# Reading a minibinder's interface with a DUF2750 protein

A methionine on an exposed strand sits in the middle of this site on the target, a DUF2750 domain-containing protein from Chitinophaga. A 90-residue minibinder lays its first strand alongside that one, backbone to backbone. All structures and binding changes described here are computed predictions, not measurements.

Target sequence: MVNQNYKINQKEIDSLINSSPETRFEYAVKRIADWEKVWTIVDDAGNIGMLTDEAKNVIFPLWPFEEFAKLCCKDEFQRFKPLAIELSEFLENYLPDYEKKGYKFSVLPLPTGKGEIMEISMFKVALDSELDRIE

Starting binder: MSLLAQSIALLRADPDFKLYVARNGIDSPKPRPGLVVEYLGGDPDEVVPMAFIEFDEAKDTAEAYFYQTGEEADVRDIDDVRDVLERLKQ

Each variant makes one swap in the binder and is compared with the working design, the best sequence up to that point.

## The paired strands and their surroundings

What does E38→P do in the binder's second strand? The variant ranks far worse. E38 lies against target K101, forms a salt bridge with it and hydrogen-bonds to target Y103. The proline variant cannot be placed reliably, so its contacts are unknown. Proline lacks both the charge and the backbone NH that a strand uses, and either loss could matter.

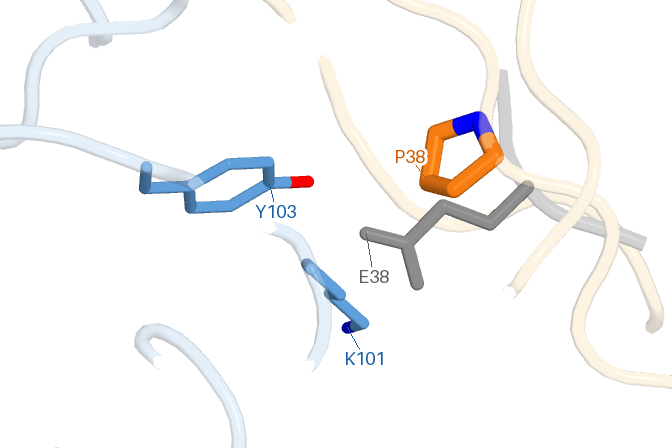
E38→P beside target K101 and Y103, with the old side chain gray, the new one orange and target residues blue. Here and below, any dashes link polar atoms that lie close in one sampled model; the text follows the consensus of the predictions, so the two can differ.

How does A22→F fare in the first strand? Predicted affinity is far lower. The alanine's methyl group rests on the central methionine, target M50, while the phenylalanine variant yields no trustworthy arrangement. There is probably too little room for a ring where the backbones meet.

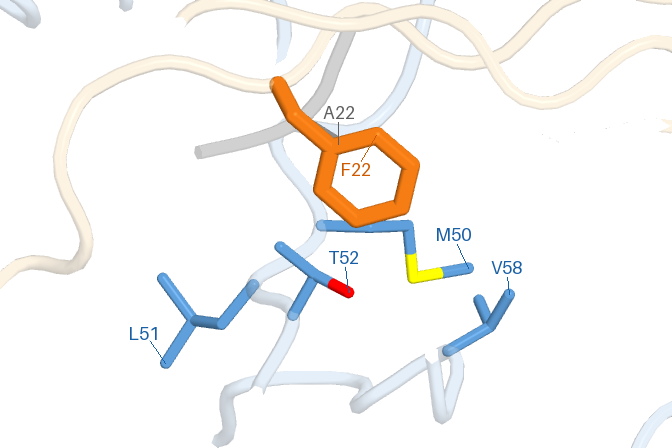
A22→F with target M50, L51, T52 and V58.

What happens when Y20→F removes a hydroxyl from the same strand? The ranking hardly moves, and tyrosine stays. The ring still touches target I48 and M50 but leaves target Y103, and binder R12 and I26 shed some contacts too. The retained hydrophobic contact may be what counts.

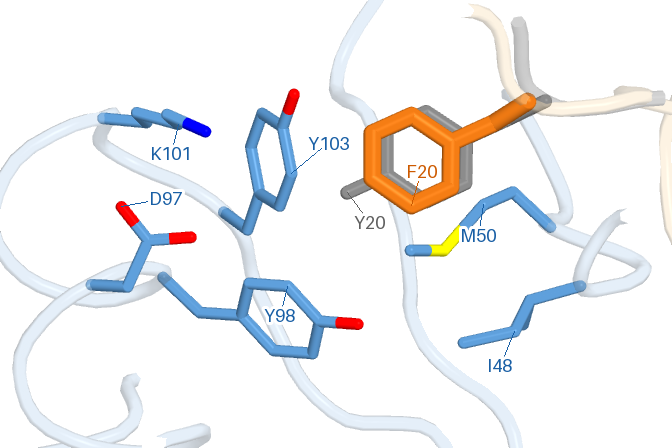
Y20→F among target I48, M50, Y98, K101 and Y103.

Does R12→K, in the binder's first helix, make a difference? It is predicted to be harmless, with no gain. Arginine forms salt bridges with target D43 and D44 and leans on A45, whereas lysine only grazes target A45 and N47. Binder R23 also loses its bridge to target E76, which suggests that these charge pairs contribute little.

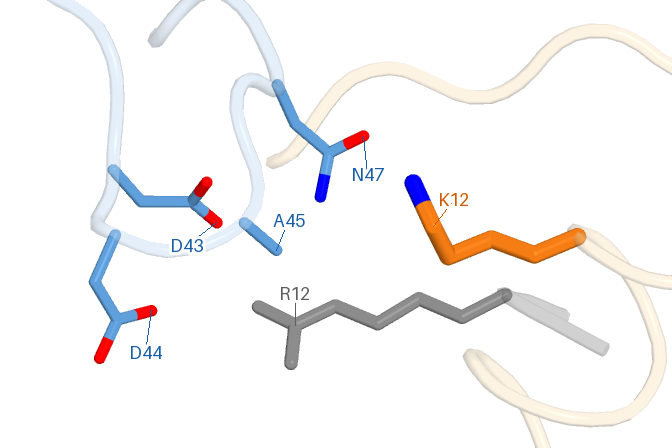
R12→K near target D43, D44, A45 and N47.

What comes of G25→N, in the loop after the first strand? Predicted affinity is about the same. The glycine's backbone hydrogen bond to target T52 gives way to faint contact with target T52, D53 and E54, and binder N24 loses a backbone bond to T52 as well. This end of the pairing seems able to loosen at little cost.

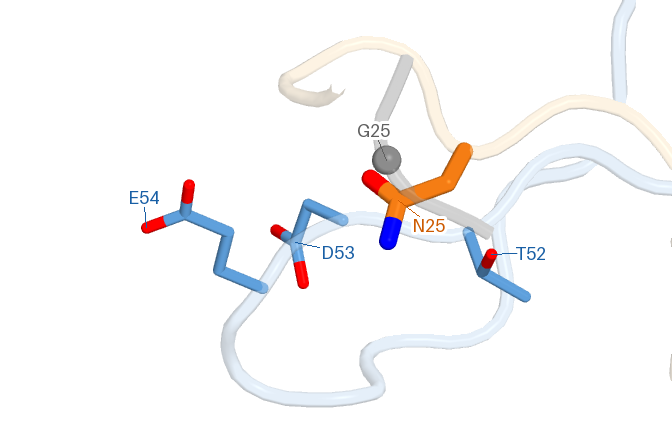
G25→N alongside target T52, D53 and E54.

## The loop facing the target's helix

How does V48→E fare in a binder loop near the target's lysines? It ranks about the same, so the starting sequence remains the working design. Valine just brushes target K101, and glutamate skims K100 and K101 without forming a salt bridge. Elsewhere, binder Y20 leaves target I48 and some hydrogen bonds to target T52 disappear. An opposite charge nearby is apparently not enough.

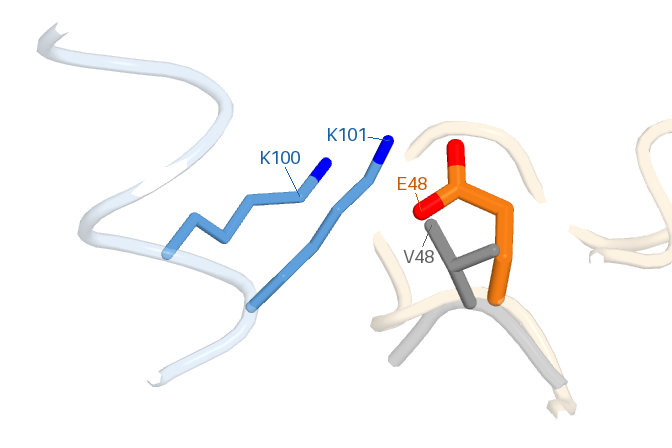
V48→E with target K100 and K101.

And V48→P at the same position? This variant ranks better and becomes the working design. Proline settles against target K101, binder Y20 gains a hydrogen bond to that lysine, and binder V47 meets target K100, although binder D27 loses its salt bridge to target K114. Proline restricts the backbone and may hold the loop in a shape that fits the helix.

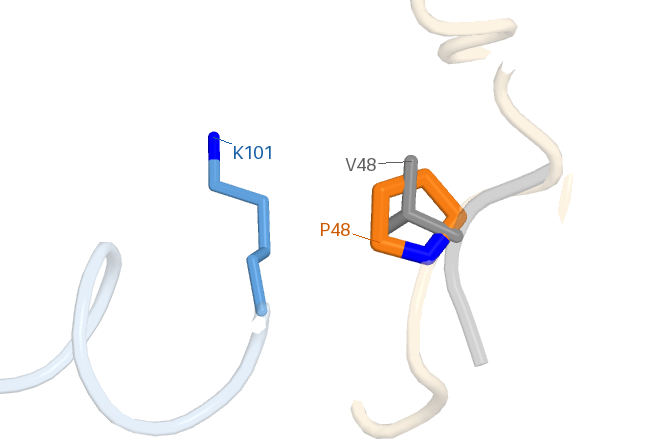
V48→P next to target K101.

## Side chains of the binder's sheet

What is the effect of V21→F in the first strand? It is predicted to be harmful. Both residues touch target F80 and keep a backbone hydrogen bond with target M50, and binder I26 even gains contact with target W63 and C72. The contacts do not explain the drop, though losing valine's strand-favoring branched shape might.

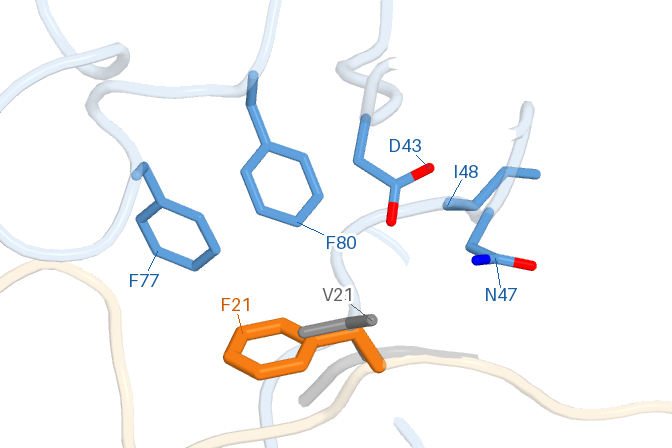
V21→F among target N47, I48, F77 and F80.

Next door, how does A22→L compare with the working design? It ranks far worse. Leucine keeps the contact with target M50 and extends to target T52, while binder I26 and D27 pick up new neighbors. As with phenylalanine here, extra bulk may strain the strand pairing, so more contact need not mean a better fit.

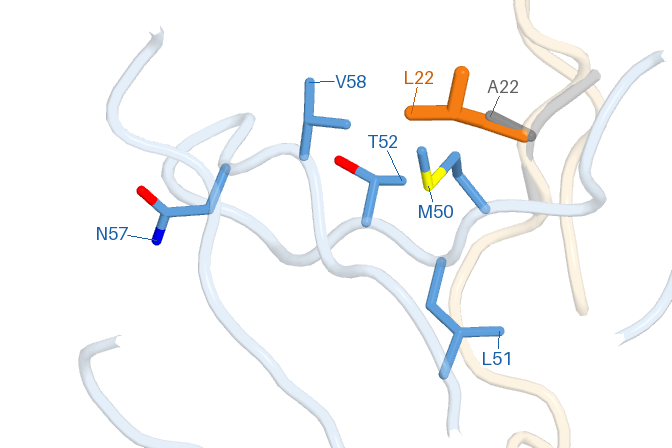
A22→L with target M50, L51, T52 and V58.

What about a charged side chain there, A22→E? Predicted affinity is again far lower, and alanine stays. Glutamate scarcely reaches target M50, and binder R23 loses its backbone hydrogen bond with target T52. Aromatic, aliphatic and acidic replacements all fare badly, pointing to size as the likely shared problem.

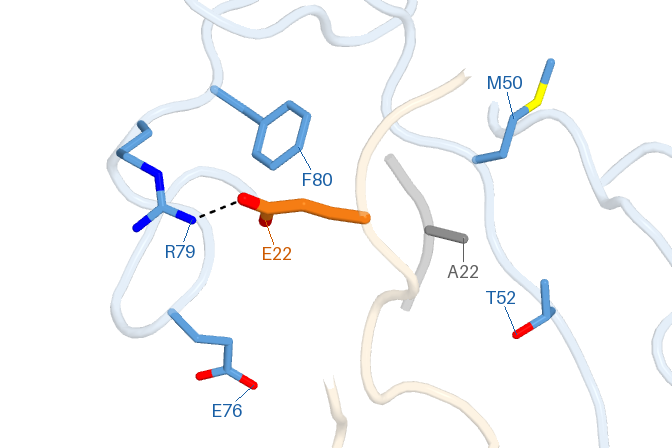
A22→E with target M50, T52, E76 and F80.

What follows from F52→L in the third strand? Predicted affinity is higher, and the swap is carried forward. Leucine lies against target T52 and K56 just as phenylalanine does. Binder E54 now forms a salt bridge with K56 and binder I26 meets target K114, though binder R32 brings a like charge near K56. The smaller side chain may let its neighbors settle more favorably around that lysine.

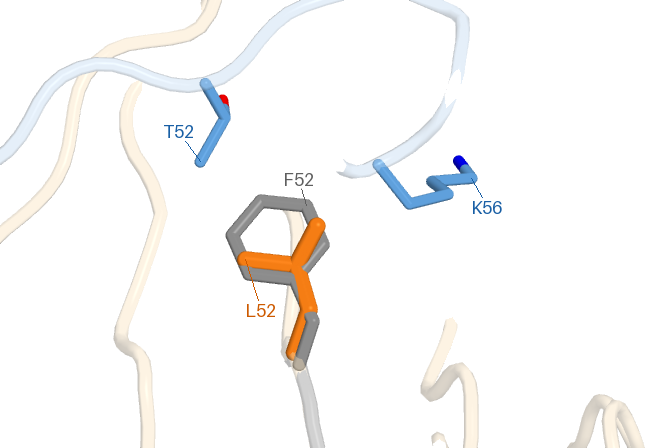
F52→L beside target T52 and K56.

## The rim and the strand edge

How does R12→N, a short neutral amide in the first helix, perform? It is predicted to be helpful and joins the working design. Arginine's salt bridge to target D43 and contact with A45 are exchanged for a hydrogen bond to target N47. Since lysine here makes little difference, the gain plausibly comes from the new bond more than from removing arginine.

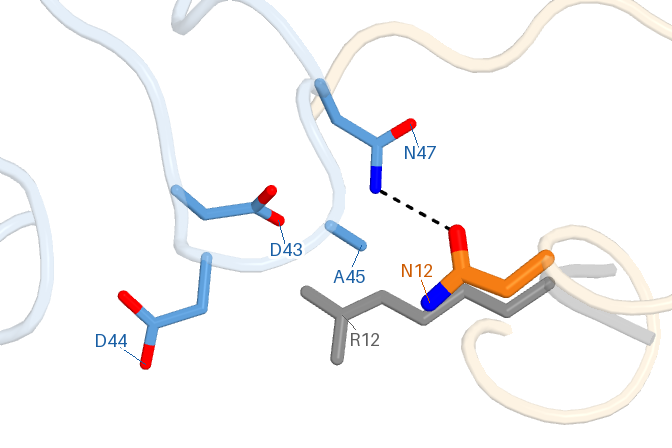
R12→N near target D43, D44, A45 and N47.

What does a large aromatic ring do in a binder loop, as in D45→W? The ranking is essentially unchanged. Aspartate and tryptophan each make only glancing contact with target K100, so the added surface seems to find nothing to cover.

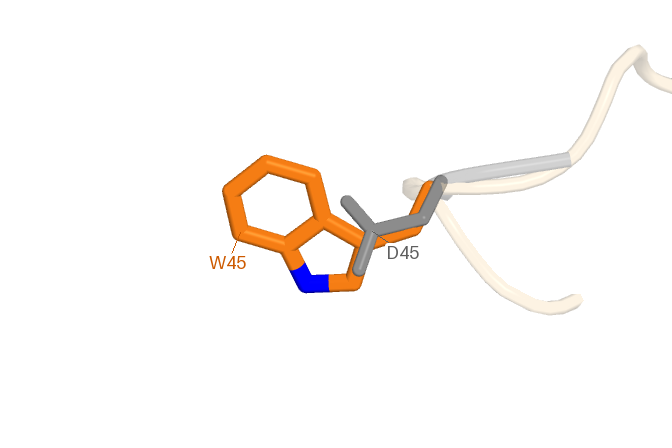
D45→W, with no target residue close enough to be drawn.

Does the hydroxyl removed by Y67→F matter? Its loss is predicted to be harmless. In this binder loop, tyrosine rests against target K56 and hydrogen-bonds to its backbone. Phenylalanine gives up the bond but stays on K56 and adds target V58, perhaps an even trade.

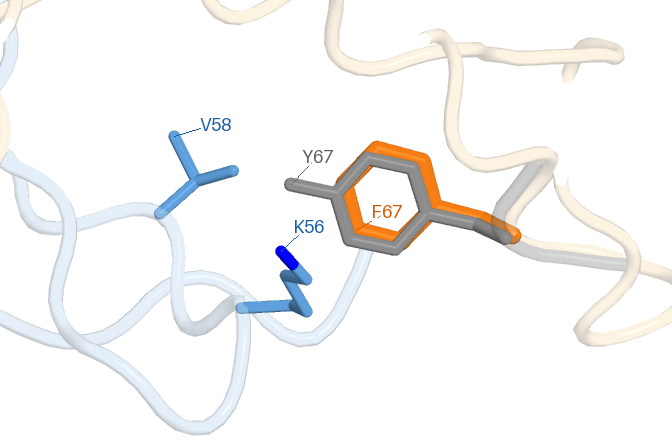
Y67→F beside target K56 and V58.

Back on the first strand, where does V21→I rank? It comes out about level with the working design. Isoleucine preserves the backbone bonds to target I48 and M50 and the contact with F80. It also reaches target N47, while binder A22 slips off target M50. Unlike phenylalanine, it branches near the backbone as valine does, which may explain the tolerance.

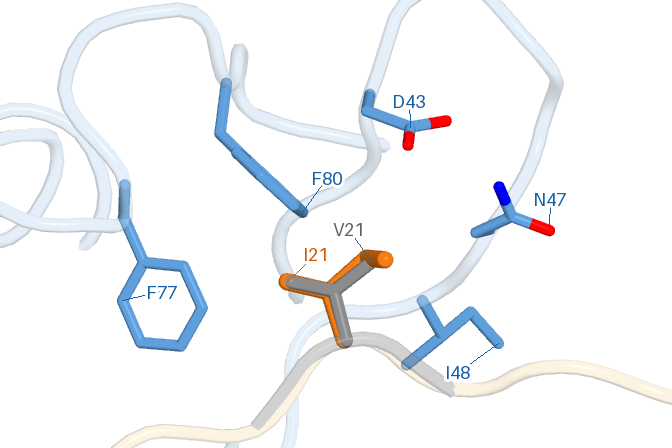
V21→I among target N47, I48, F77 and F80.

What results when I26→V shortens a loop side chain? Predicted affinity holds steady. Isoleucine nestles among target L51, K114 and I117. Valine trades I117 for target D53 and adds a backbone hydrogen bond to K114, while binder G25 and E46 gain backbone bonds to target T52 and K100, respectively. These shifts may offset one another.

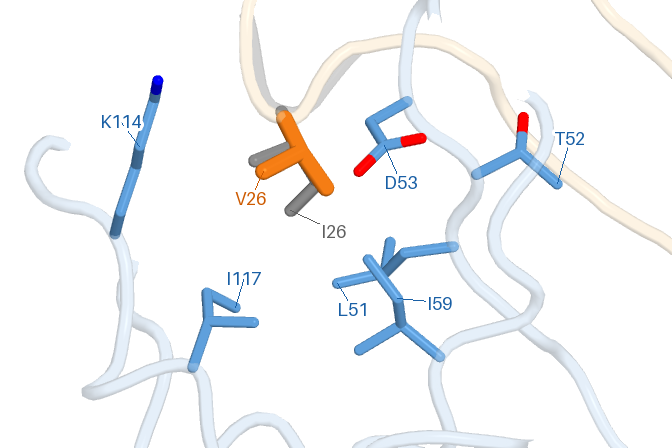
I26→V among target L51, D53, K114 and I117.

How does E46→S, which removes a charge from a binder loop, turn out? It ranks about the same. Neither glutamate nor serine does more than brush target K100, so there is probably little interaction to lose.

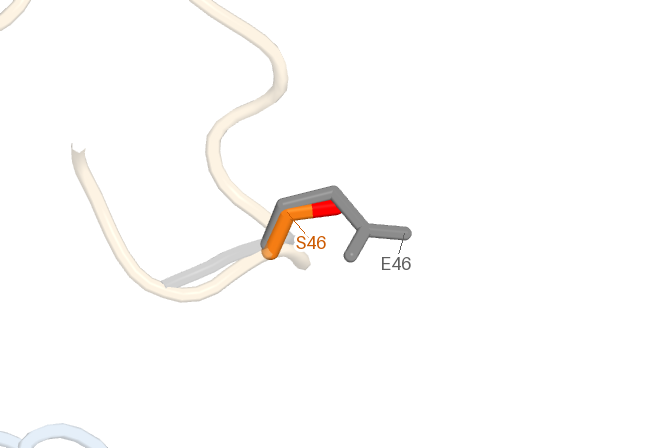
E46→S, with no target residue near enough to appear.

What does R23→I change in the first strand? The swap is predicted to be neutral and is not kept. Backbone hydrogen bonds with target M50 and T52 persist, as does contact with target F77, and isoleucine also touches target E76. This position appears to work mainly through its backbone.

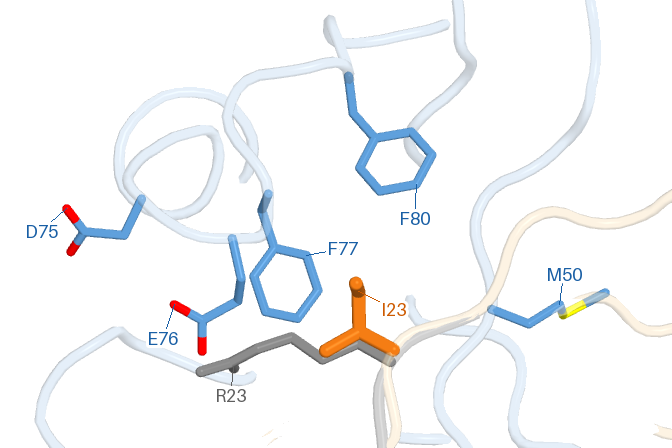
R23→I with target M50, E76, F77 and F80.

## What this target wants from a binder

The best design combines V48→P, F52→L and R12→N, and it ranks far better than the start.

Final binder: MSLLAQSIALLNADPDFKLYVARNGIDSPKPRPGLVVEYLGGDPDEVPPMALIEFDEAKDTAEAYFYQTGEEADVRDIDDVRDVLERLKQ

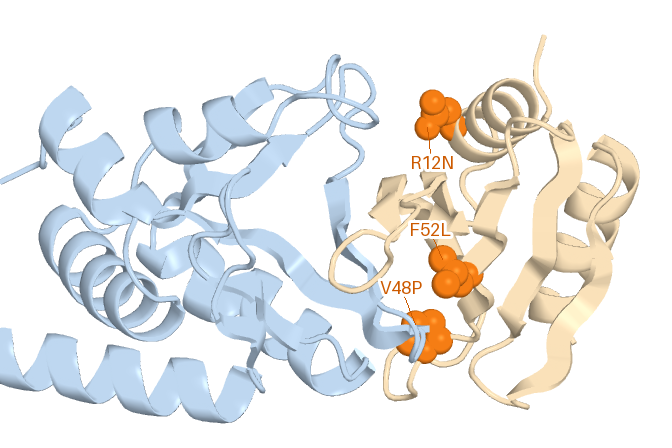
The final complex, with the target pale blue, the binder pale orange and the side chains that differ from the start as orange spheres.

The predictions favor a binder strand whose backbone, at positions 21 and 23, pairs with target I48, M50 and T52. Along it, they support an aromatic ring at 20, valine or isoleucine at 21 and a small alanine at 22, while 23 accepts arginine or isoleucine.

Around that strand, they favor binder E38 facing target K101 and Y103, a loop proline at 48 against K101, leucine at 52 beside target T52 and K56, and asparagine at 12 within reach of target N47. The swaps tried at binder positions 25, 26, 45, 46 and 67 leave predicted affinity about where it is.

The predictions argue against proline at binder position 38, phenylalanine at 21 and, most consistently, a larger side chain at 22.